# Reading the interface of a minibinder for a TetR/AcrR regulator

The starting design is a 63-residue minibinder that lays two helices and their connecting loop against a bacterial TetR/AcrR family transcriptional regulator.

Target: MKNGVRRPKRPELVKALLLDAGAQLLVHGEQLSIGAVAEIADVTKGAVQHHFPTREALVMALYDHLVAEFQDRVADDGSGEPAAWRYARLALESADEASSDQGKALLAACVVERSVSTNWAQWVRDDRALDGSDTNKLLARLAADGLWLSEVLGIYELSAAEREALSISIKKLTQGS

Starting design: SYRLRKVLAMRRDFLRSLDSDDEDDEDTKFILRTLDKMIERYRRQERKNNDDDDDDDDAALLQ

Folding the sequences together gives this model.
């Protein structure tokens, strides 16, 4: 446990780093709490509470952080790929990609906290509207959600070859084959 | 790669923003320690999934 001598001049950077610690708790299936974040970040509970006075504030800030990062990754596409592929590819990136960890953390959070699932559902509805009435694009999105969920639940245990084959198939669904 | 480059840039920008009053500050130590842990994590993840193309360059330098 560390004692802060004074408050940082860069509170938004400190907040973001504390939220990264919170995301790591979710990825490993651990309980999200002020104390757990403080322990993983090696700071005092007071240091965390300065930025996130309650568990609910921490949870909401963490979920906003995860959603914003996910949205940035979806938008980060210079190729003009369909919205459904920009969404689905983040579930299909290799296990070493931080965006895959964030997708798992976000889905785990949705299982635990109803308020997060409401915000996430609204964003997904808006993003999906870009697809029109294309059932194959909807299927691609559902498959990506299933992949994130299967990794959170630890089922299927997909090999690298299986993930690659799924990536090819899912991408085809988004391209209007 | 994306997140590693992002965290490396965050560390660089943070170091450039420090002044003499910040050098022994506890929160400065926290920020640097945490960014270094994130960099280590992302580099380890990159090594597990990447071809060794970058290591080929490093191996040539070691000759």

All structures and binding effects here are computed, not measured.

On the binder's first helix, Arg3 and Lys6 form salt bridges with target Glu69, and Phe14 rests against target Arg10 and Leu13. The loop's Asp22 and Asp25 pair with target Lys9 and Arg6. The second helix brings Phe30, Ile31, Thr34 and Leu35 to a hydrophobic patch around target Leu17.

Each mutant is built on, and compared with, the best design so far, called the working design. Swaps always refer to binder positions.

## 1. D22H/I31V/Y42M

If the binder carried D22H/I31V/Y42M, would it bind more strongly?

Prediction: No, it would weaken greatly, with no reliable placement on the target. The swaps remove the loop charge that pairs with target Lys9, shorten a side chain covering target Leu13, Val14 and Leu17, and take a ring away from target Ala98. Any of these could be responsible.

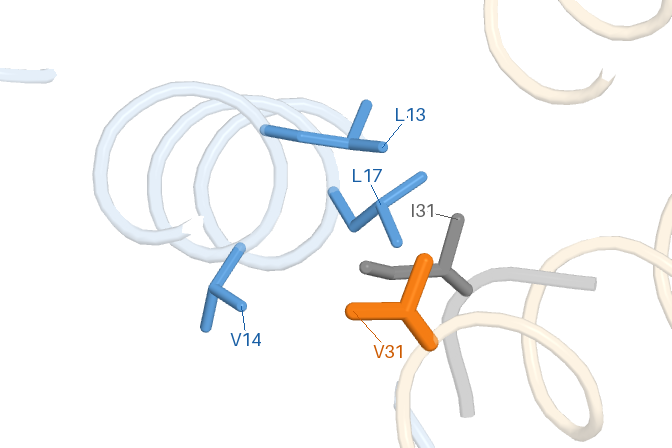
I31V beside target Leu13, Val14 and Leu17, with the old side chain gray, the new one orange and target residues blue. These views use one predicted model apiece and draw its polar contacts as dashes; a bond that most other predictions lack is treated as absent in the text.

## 2. E46V

Is E46V affinity-enhancing, affinity-reducing or affinity-neutral?

Prediction: Roughly affinity-neutral. Neither glutamate nor valine at this second-helix position keeps in touch with the target, which probably explains the indifference. Glu46 stays.

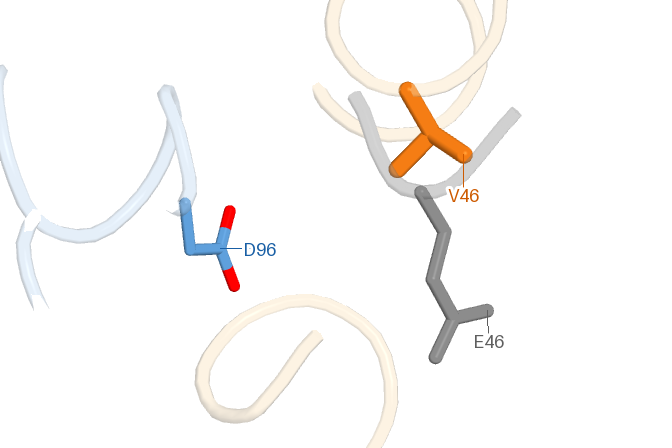
E46V, shown with target Asp96.

## 3. D19M

Does D19M raise binding?

Prediction: It does, and this mutant becomes the working design. Neither residue at this loop position holds a lasting contact, so the effect seems indirect. The binder resettles: Tyr2 gains a hydrogen bond to target Asp72, and Arg3 gains a salt bridge to target Glu97 while approaching the like-charged target Arg73. Binder Arg3 and Tyr42 both leave target Ala98.

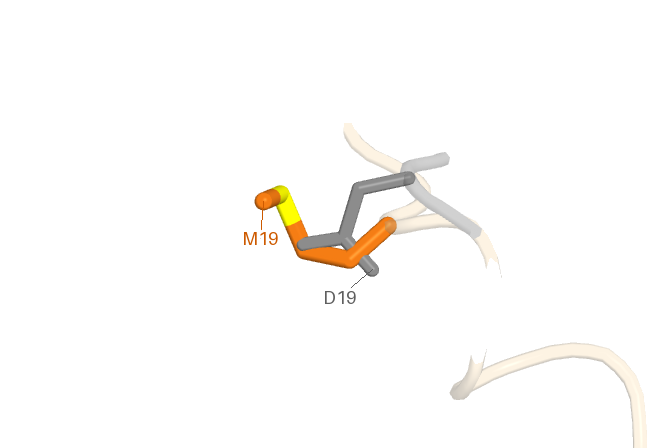
D19M, with the old binder laid onto the new pose and no target residue near enough to draw.

## 4. R3Y

Does R3Y bind better or worse than the working design?

Prediction: Worse; binding drops sharply. Arg3, on the first helix, bridges to target Glu69 and Glu97, whereas tyrosine only grazes target Glu69, Ala98 and Gln102. The binder moves, and although its Lys6 picks up target Glu69, its Tyr2 loses target Asp72 and Asp76. A loosely seated ring appears to be poor compensation for the salt bridges.

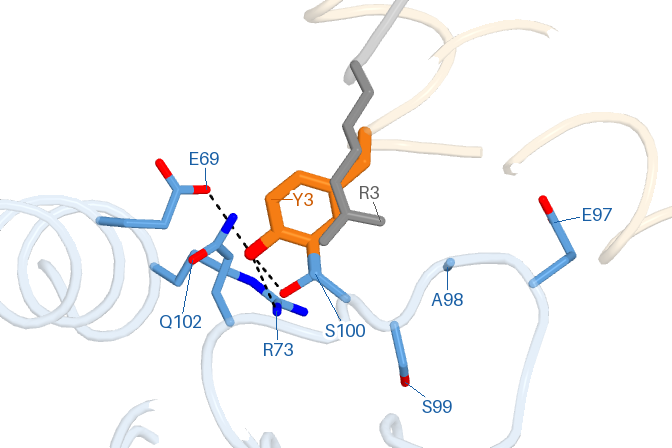
R3Y among target residues including Glu69, Arg73, Glu97 and Gln102.

## 5. R3Y/F14V/S17T

Would the R3Y/F14V/S17T mutant lose grip on the target?

Prediction: Yes, its grip would loosen greatly, leaving no dependable bound arrangement. Besides removing Arg3's salt bridges, it shrinks Phe14, which lies against target Arg10 and Leu13, and adds a branch to Ser17, which hydrogen-bonds to that arginine. R3Y already does badly alone, so the other swaps cannot be judged here.

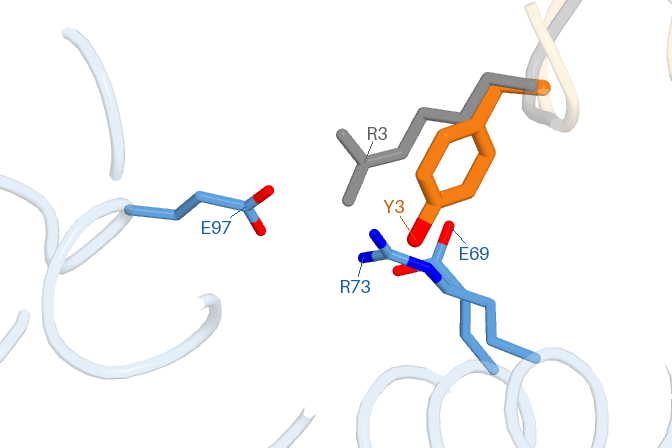
R3Y laid onto the earlier design's pose, with target Glu69, Arg73 and Glu97.

## 6. R33I/L35E/Q63M

Does R33I/L35E/Q63M compromise recognition of the target?

Prediction: Yes, severely; the model cannot place the binder with confidence. Isoleucine cannot reproduce Arg33's salt bridge to target Asp42 or its hydrogen bond to the target Ala41 backbone. L35E puts a charge where leucine meets the hydrophobic target Leu17. Both are likelier causes than the swap at Gln63, which has no regular target partner.

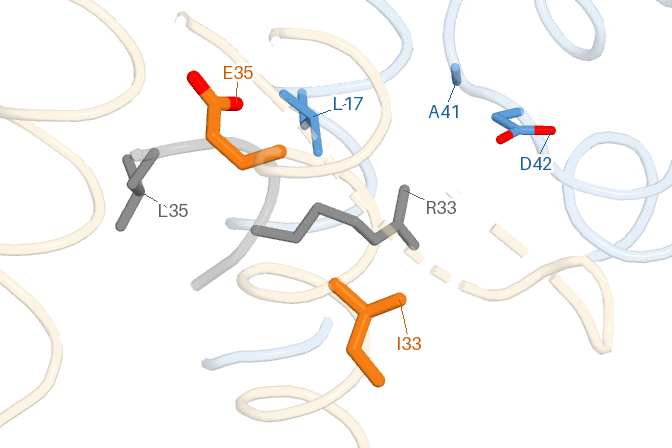
R33I and L35E with target Leu17, Ala41 and Asp42.

## 7. M10Q

If the binder carried M10Q, would its binding get stronger?

Prediction: No, it would weaken greatly, and no convincing complex emerges. Met10 on the first helix leans against target Leu13. Glutamine is similar in length but polar, so this design may depend on that hydrophobic contact to stay seated.

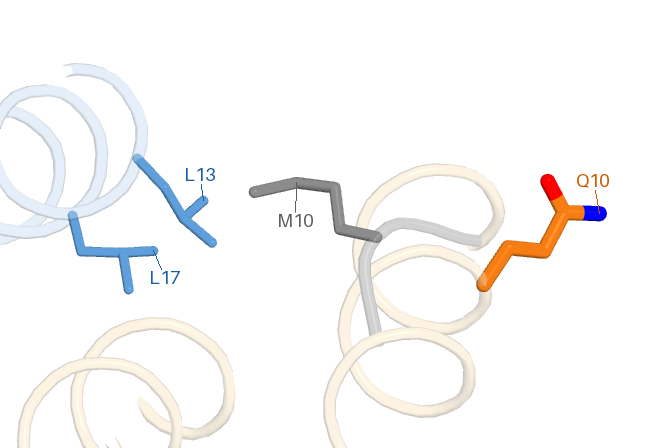
M10Q laid onto the earlier design's pose, near target Leu13 and Leu17.

## 8. R3V/D24E/L62K

Is R3V/D24E/L62K affinity-enhancing, affinity-reducing or affinity-neutral?

Prediction: Strongly affinity-reducing. Val3 touches target Ala98 but cannot replace arginine's bridges to target Glu69 and Glu97. As the binder moves, its Tyr2 and Arg5 lose target Asp76. Positions 24 and 62 make no lasting contact before or after, so R3V is the main suspect, though it is not tested alone.

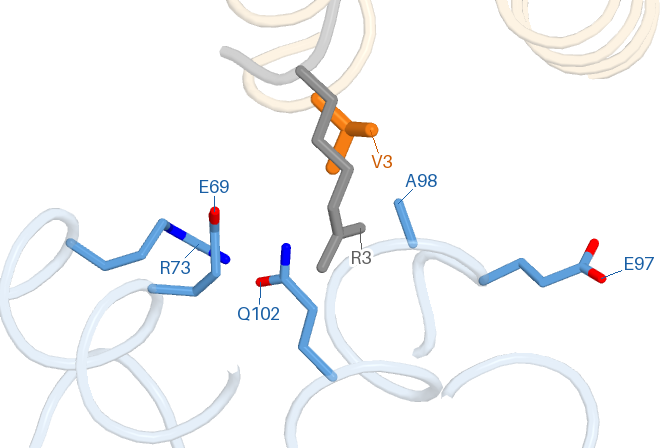
R3V with target Glu69, Arg73, Glu97, Ala98 and Gln102.

## 9. R3Y/M38Y

Does R3Y/M38Y raise binding?

Prediction: It doesn't; it lowers it substantially. Tyr3 gives up the salt bridges and rests against target Gln102. On the second helix, Tyr38 meets target Leu17 and Asp20 just as methionine does, adding no hydrogen bond. The binder slides, losing links to target Asp72 and Asp76. M38Y does not rescue R3Y in this setting.

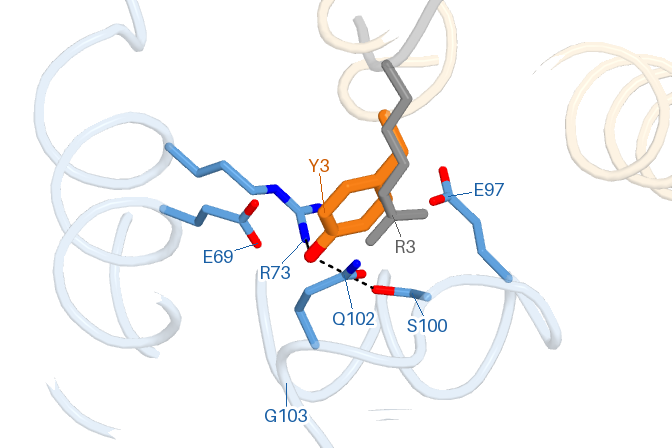
R3Y with target residues including Glu69, Glu97 and Gln102.

## 10. L18D

Does L18D bind better or worse than the working design?

Prediction: Neither; it is about the same. Leu18 in the loop only brushes target Arg10, and aspartate forms no stable pair with it despite the opposite charge. Elsewhere, binder Phe30 gains target Ala41 while Arg3 loses target Glu97, changes that may offset each other. Leu18 stays.

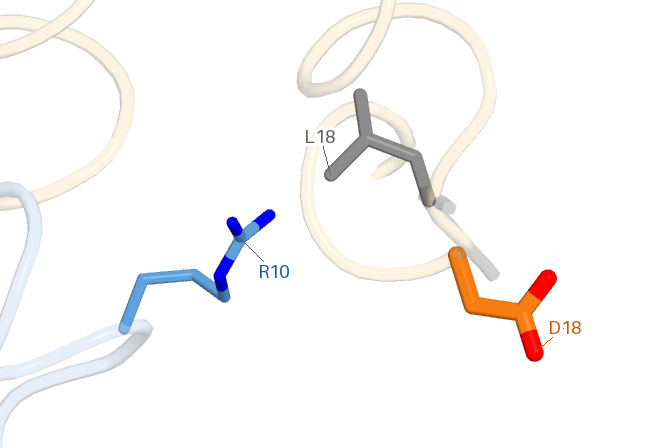
L18D near target Arg10.

## 11. R3Y/V7Y

Would the R3Y/V7Y mutant lose grip on the target?

Prediction: No, its grip would tighten, and both swaps enter the working design. Val7 has no regular partner, but the longer Tyr7 reaches from the first helix to hydrogen-bond with target Asp20. The binder repositions, and Tyr3 now hydrogen-bonds to target Glu69 while nestling against target Arg73, Ser99 and Gln102. Binder Lys6 bridges to target Asp20 and Glu69.

Only V7Y separates this mutant from mutant 4, so it accounts for the reversal, probably by favoring a position in which Tyr3 fits. Its effect without Tyr3 is untested.

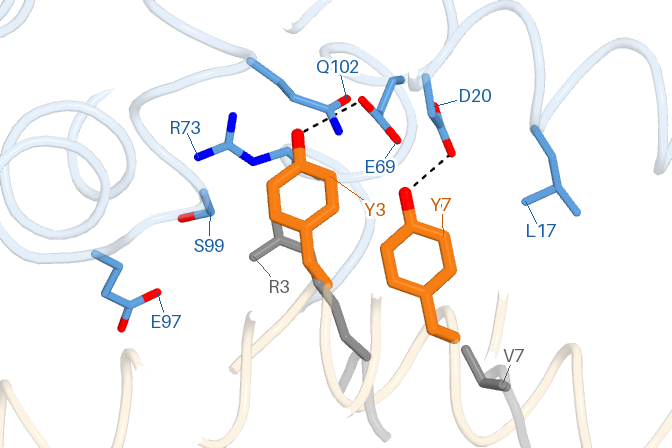
R3Y and V7Y with target residues including Asp20, Glu69, Arg73, Ser99 and Gln102.

## 12. M10Q/F14V/M38Y

Does M10Q/F14V/M38Y compromise recognition of the target?

Prediction: No, recognition improves, and all three swaps join the working design. Met38 has lost touch with the target in the current arrangement. Tyr38 reaches it, lying against target Leu17 and Asp20 and hydrogen-bonding to the backbone at target Leu17 and Ala21. Binder Val14 keeps target Arg10 but gives up target Leu13, which Gln10 now contacts. Binder Tyr7 also gains a hydrogen bond to target Gln102.

Each swap has appeared in a much poorer mutant, so context seems decisive. Met10, for example, now only skims the target and may be easier to replace than in mutant 7. The gain belongs to the combination.

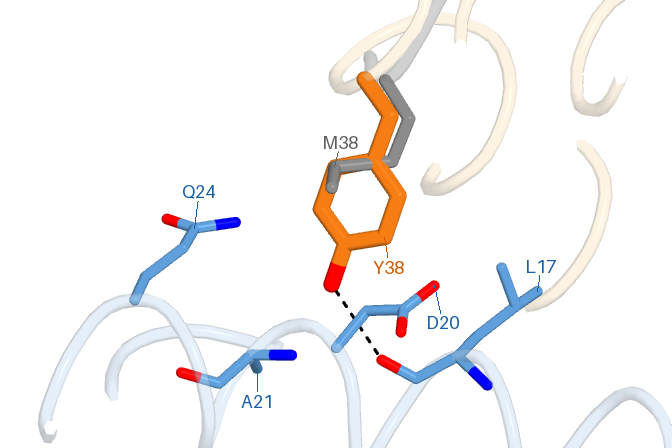
M38Y with target Leu17, Asp20, Ala21 and Gln24.

## 13. D25S/R33H

If the binder carried D25S/R33H, would its binding get stronger?

Prediction: No, it would weaken instead. Ser25 loses aspartate's salt bridge to target Arg6, and nearby binder Asp22 loses its bridge to target Lys9. His33 hydrogen-bonds to target Asp42 but lacks arginine's salt bridge and its bond to the target Ala41 backbone. Lost charge pairing at either site could explain the decline.

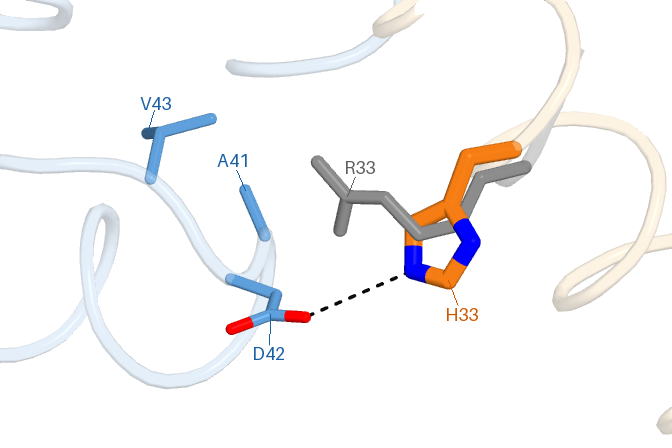
R33H with target Ala41, Asp42 and Val43.

## 14. Y3S

Is Y3S affinity-enhancing, affinity-reducing or affinity-neutral?

Prediction: Affinity-reducing. Serine keeps a hydrogen bond to target Arg73 but loses tyrosine's contacts with target Glu69, Ser99 and Gln102. Binder Tyr7 and Tyr42 also release target Gln102, and new contacts with target Asp72 and Asp76 do not make up the difference. The ring's bulk and reach seem to matter, beyond simply supplying a hydroxyl.

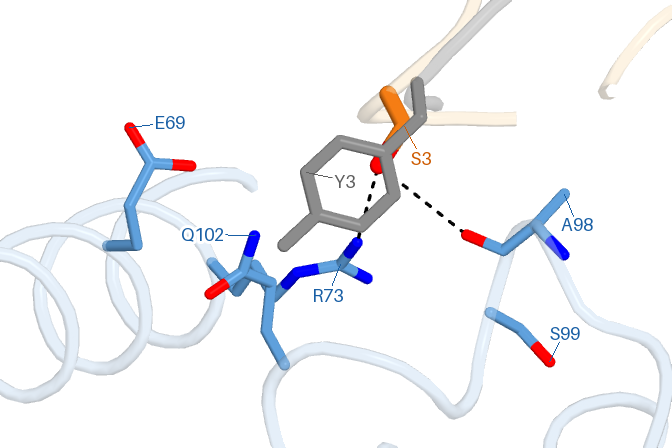
Y3S with target Glu69, Arg73, Ala98, Ser99 and Gln102.

## 15. Y38A

Does Y38A raise binding?

Prediction: It doesn't; it lowers it drastically, and no trustworthy binding mode remains. Alanine removes the ring lying against target Leu17 and Asp20, along with the hydroxyl that bonds to the target backbone. This lone swap shows that the working design depends on Tyr38, without separating the roles of ring and hydroxyl.

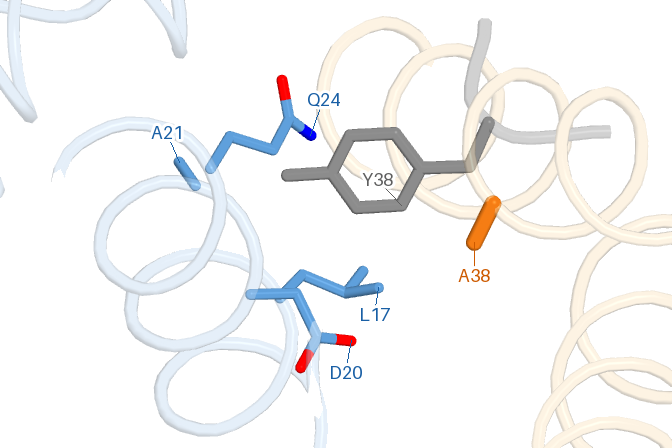
Y38A laid onto the earlier design's pose, with target Leu17, Asp20, Ala21 and Gln24.

## 16. V14W/F30Y/L35V

Does V14W/F30Y/L35V bind better or worse than the working design?

Prediction: Far worse, with no well-defined complex. Binder Phe30 sits among target Val14, Leu17, Leu18, Ala41 and Val43, where an added hydroxyl may lack a partner. Trp14 could crowd target Arg10, and Val35 may fall short of target Leu17. These possible costs cannot be separated.

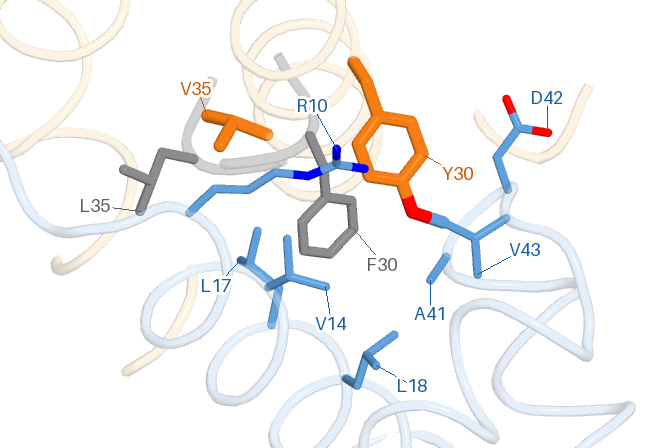
F30Y and L35V with target residues including Val14, Leu17, Leu18 and Val43.

## 17. K6H/D22G/D25Q

Would the K6H/D22G/D25Q mutant lose grip on the target?

Prediction: Yes, its grip would loosen greatly. Lys6 pairs with target Glu69, Asp22 with target Lys9 and Asp25 with target Arg6, and none of the replacements keeps a stable contact. Binder Tyr3 and Tyr7 also lose hydrogen bonds to target Glu69 and Gln102, respectively. Removing charge pairs from both the first helix and the loop plausibly explains the drop.

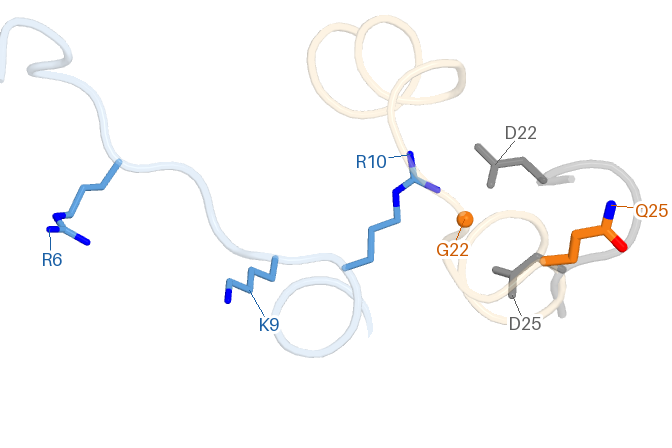
D25Q and D22G with target Arg6, Lys9 and Arg10.

## What this target wants from a binder

The best design is mutant 12, which carries R3Y/V7Y/M10Q/F14V/D19M/M38Y. Its interface is modelled with confidence, and it is predicted to bind far better than the starting design.

Final design: SYYLRKYLAQRRDVLRSLMSDDEDDEDTKFILRTLDKYIERYRRQERKNNDDDDDDDDAALLQ

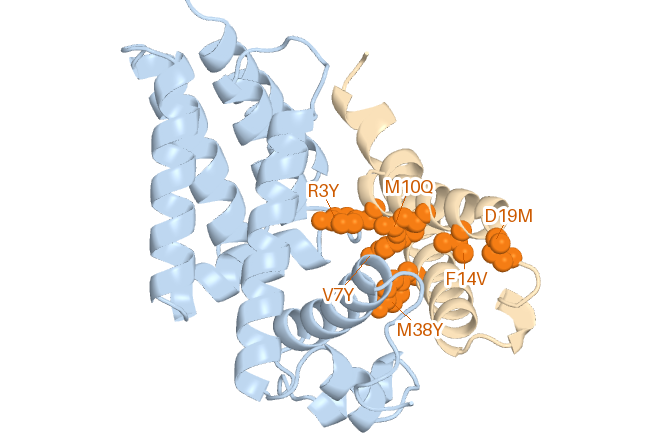
The final complex, with the target pale blue, the binder pale orange and side chains that differ from the start as orange spheres.

The predictions favor hydrophobic side chains at binder positions 30, 31 and 35, covering the patch around target Leu17. Beside them, Tyr38 supplies a ring and backbone hydrogen bonds. On the first helix, they favor Tyr3 together with Tyr7, spanning target Glu69, Arg73, Gln102 and Asp20. Without Tyr7, arginine does better at position 3.

They also favor complementary charges around this core: binder Asp22 and Asp25 facing target Lys9 and Arg6, binder Lys6 facing target Glu69, and binder Arg33 facing target Asp42. The evidence for these charges, and for positions 30, 31 and 35, comes from combined swaps. Met19 helps without a direct contact, while Gln10 and Val14 are supported only alongside Tyr38 and the first-helix tyrosines.

The predictions argue against trimming Tyr3 or Tyr38, stripping the paired charges, or putting polar groups into the hydrophobic patch. Above all, they favor judging each swap in its current setting, because a side chain that fits poorly in one arrangement can fit well in another.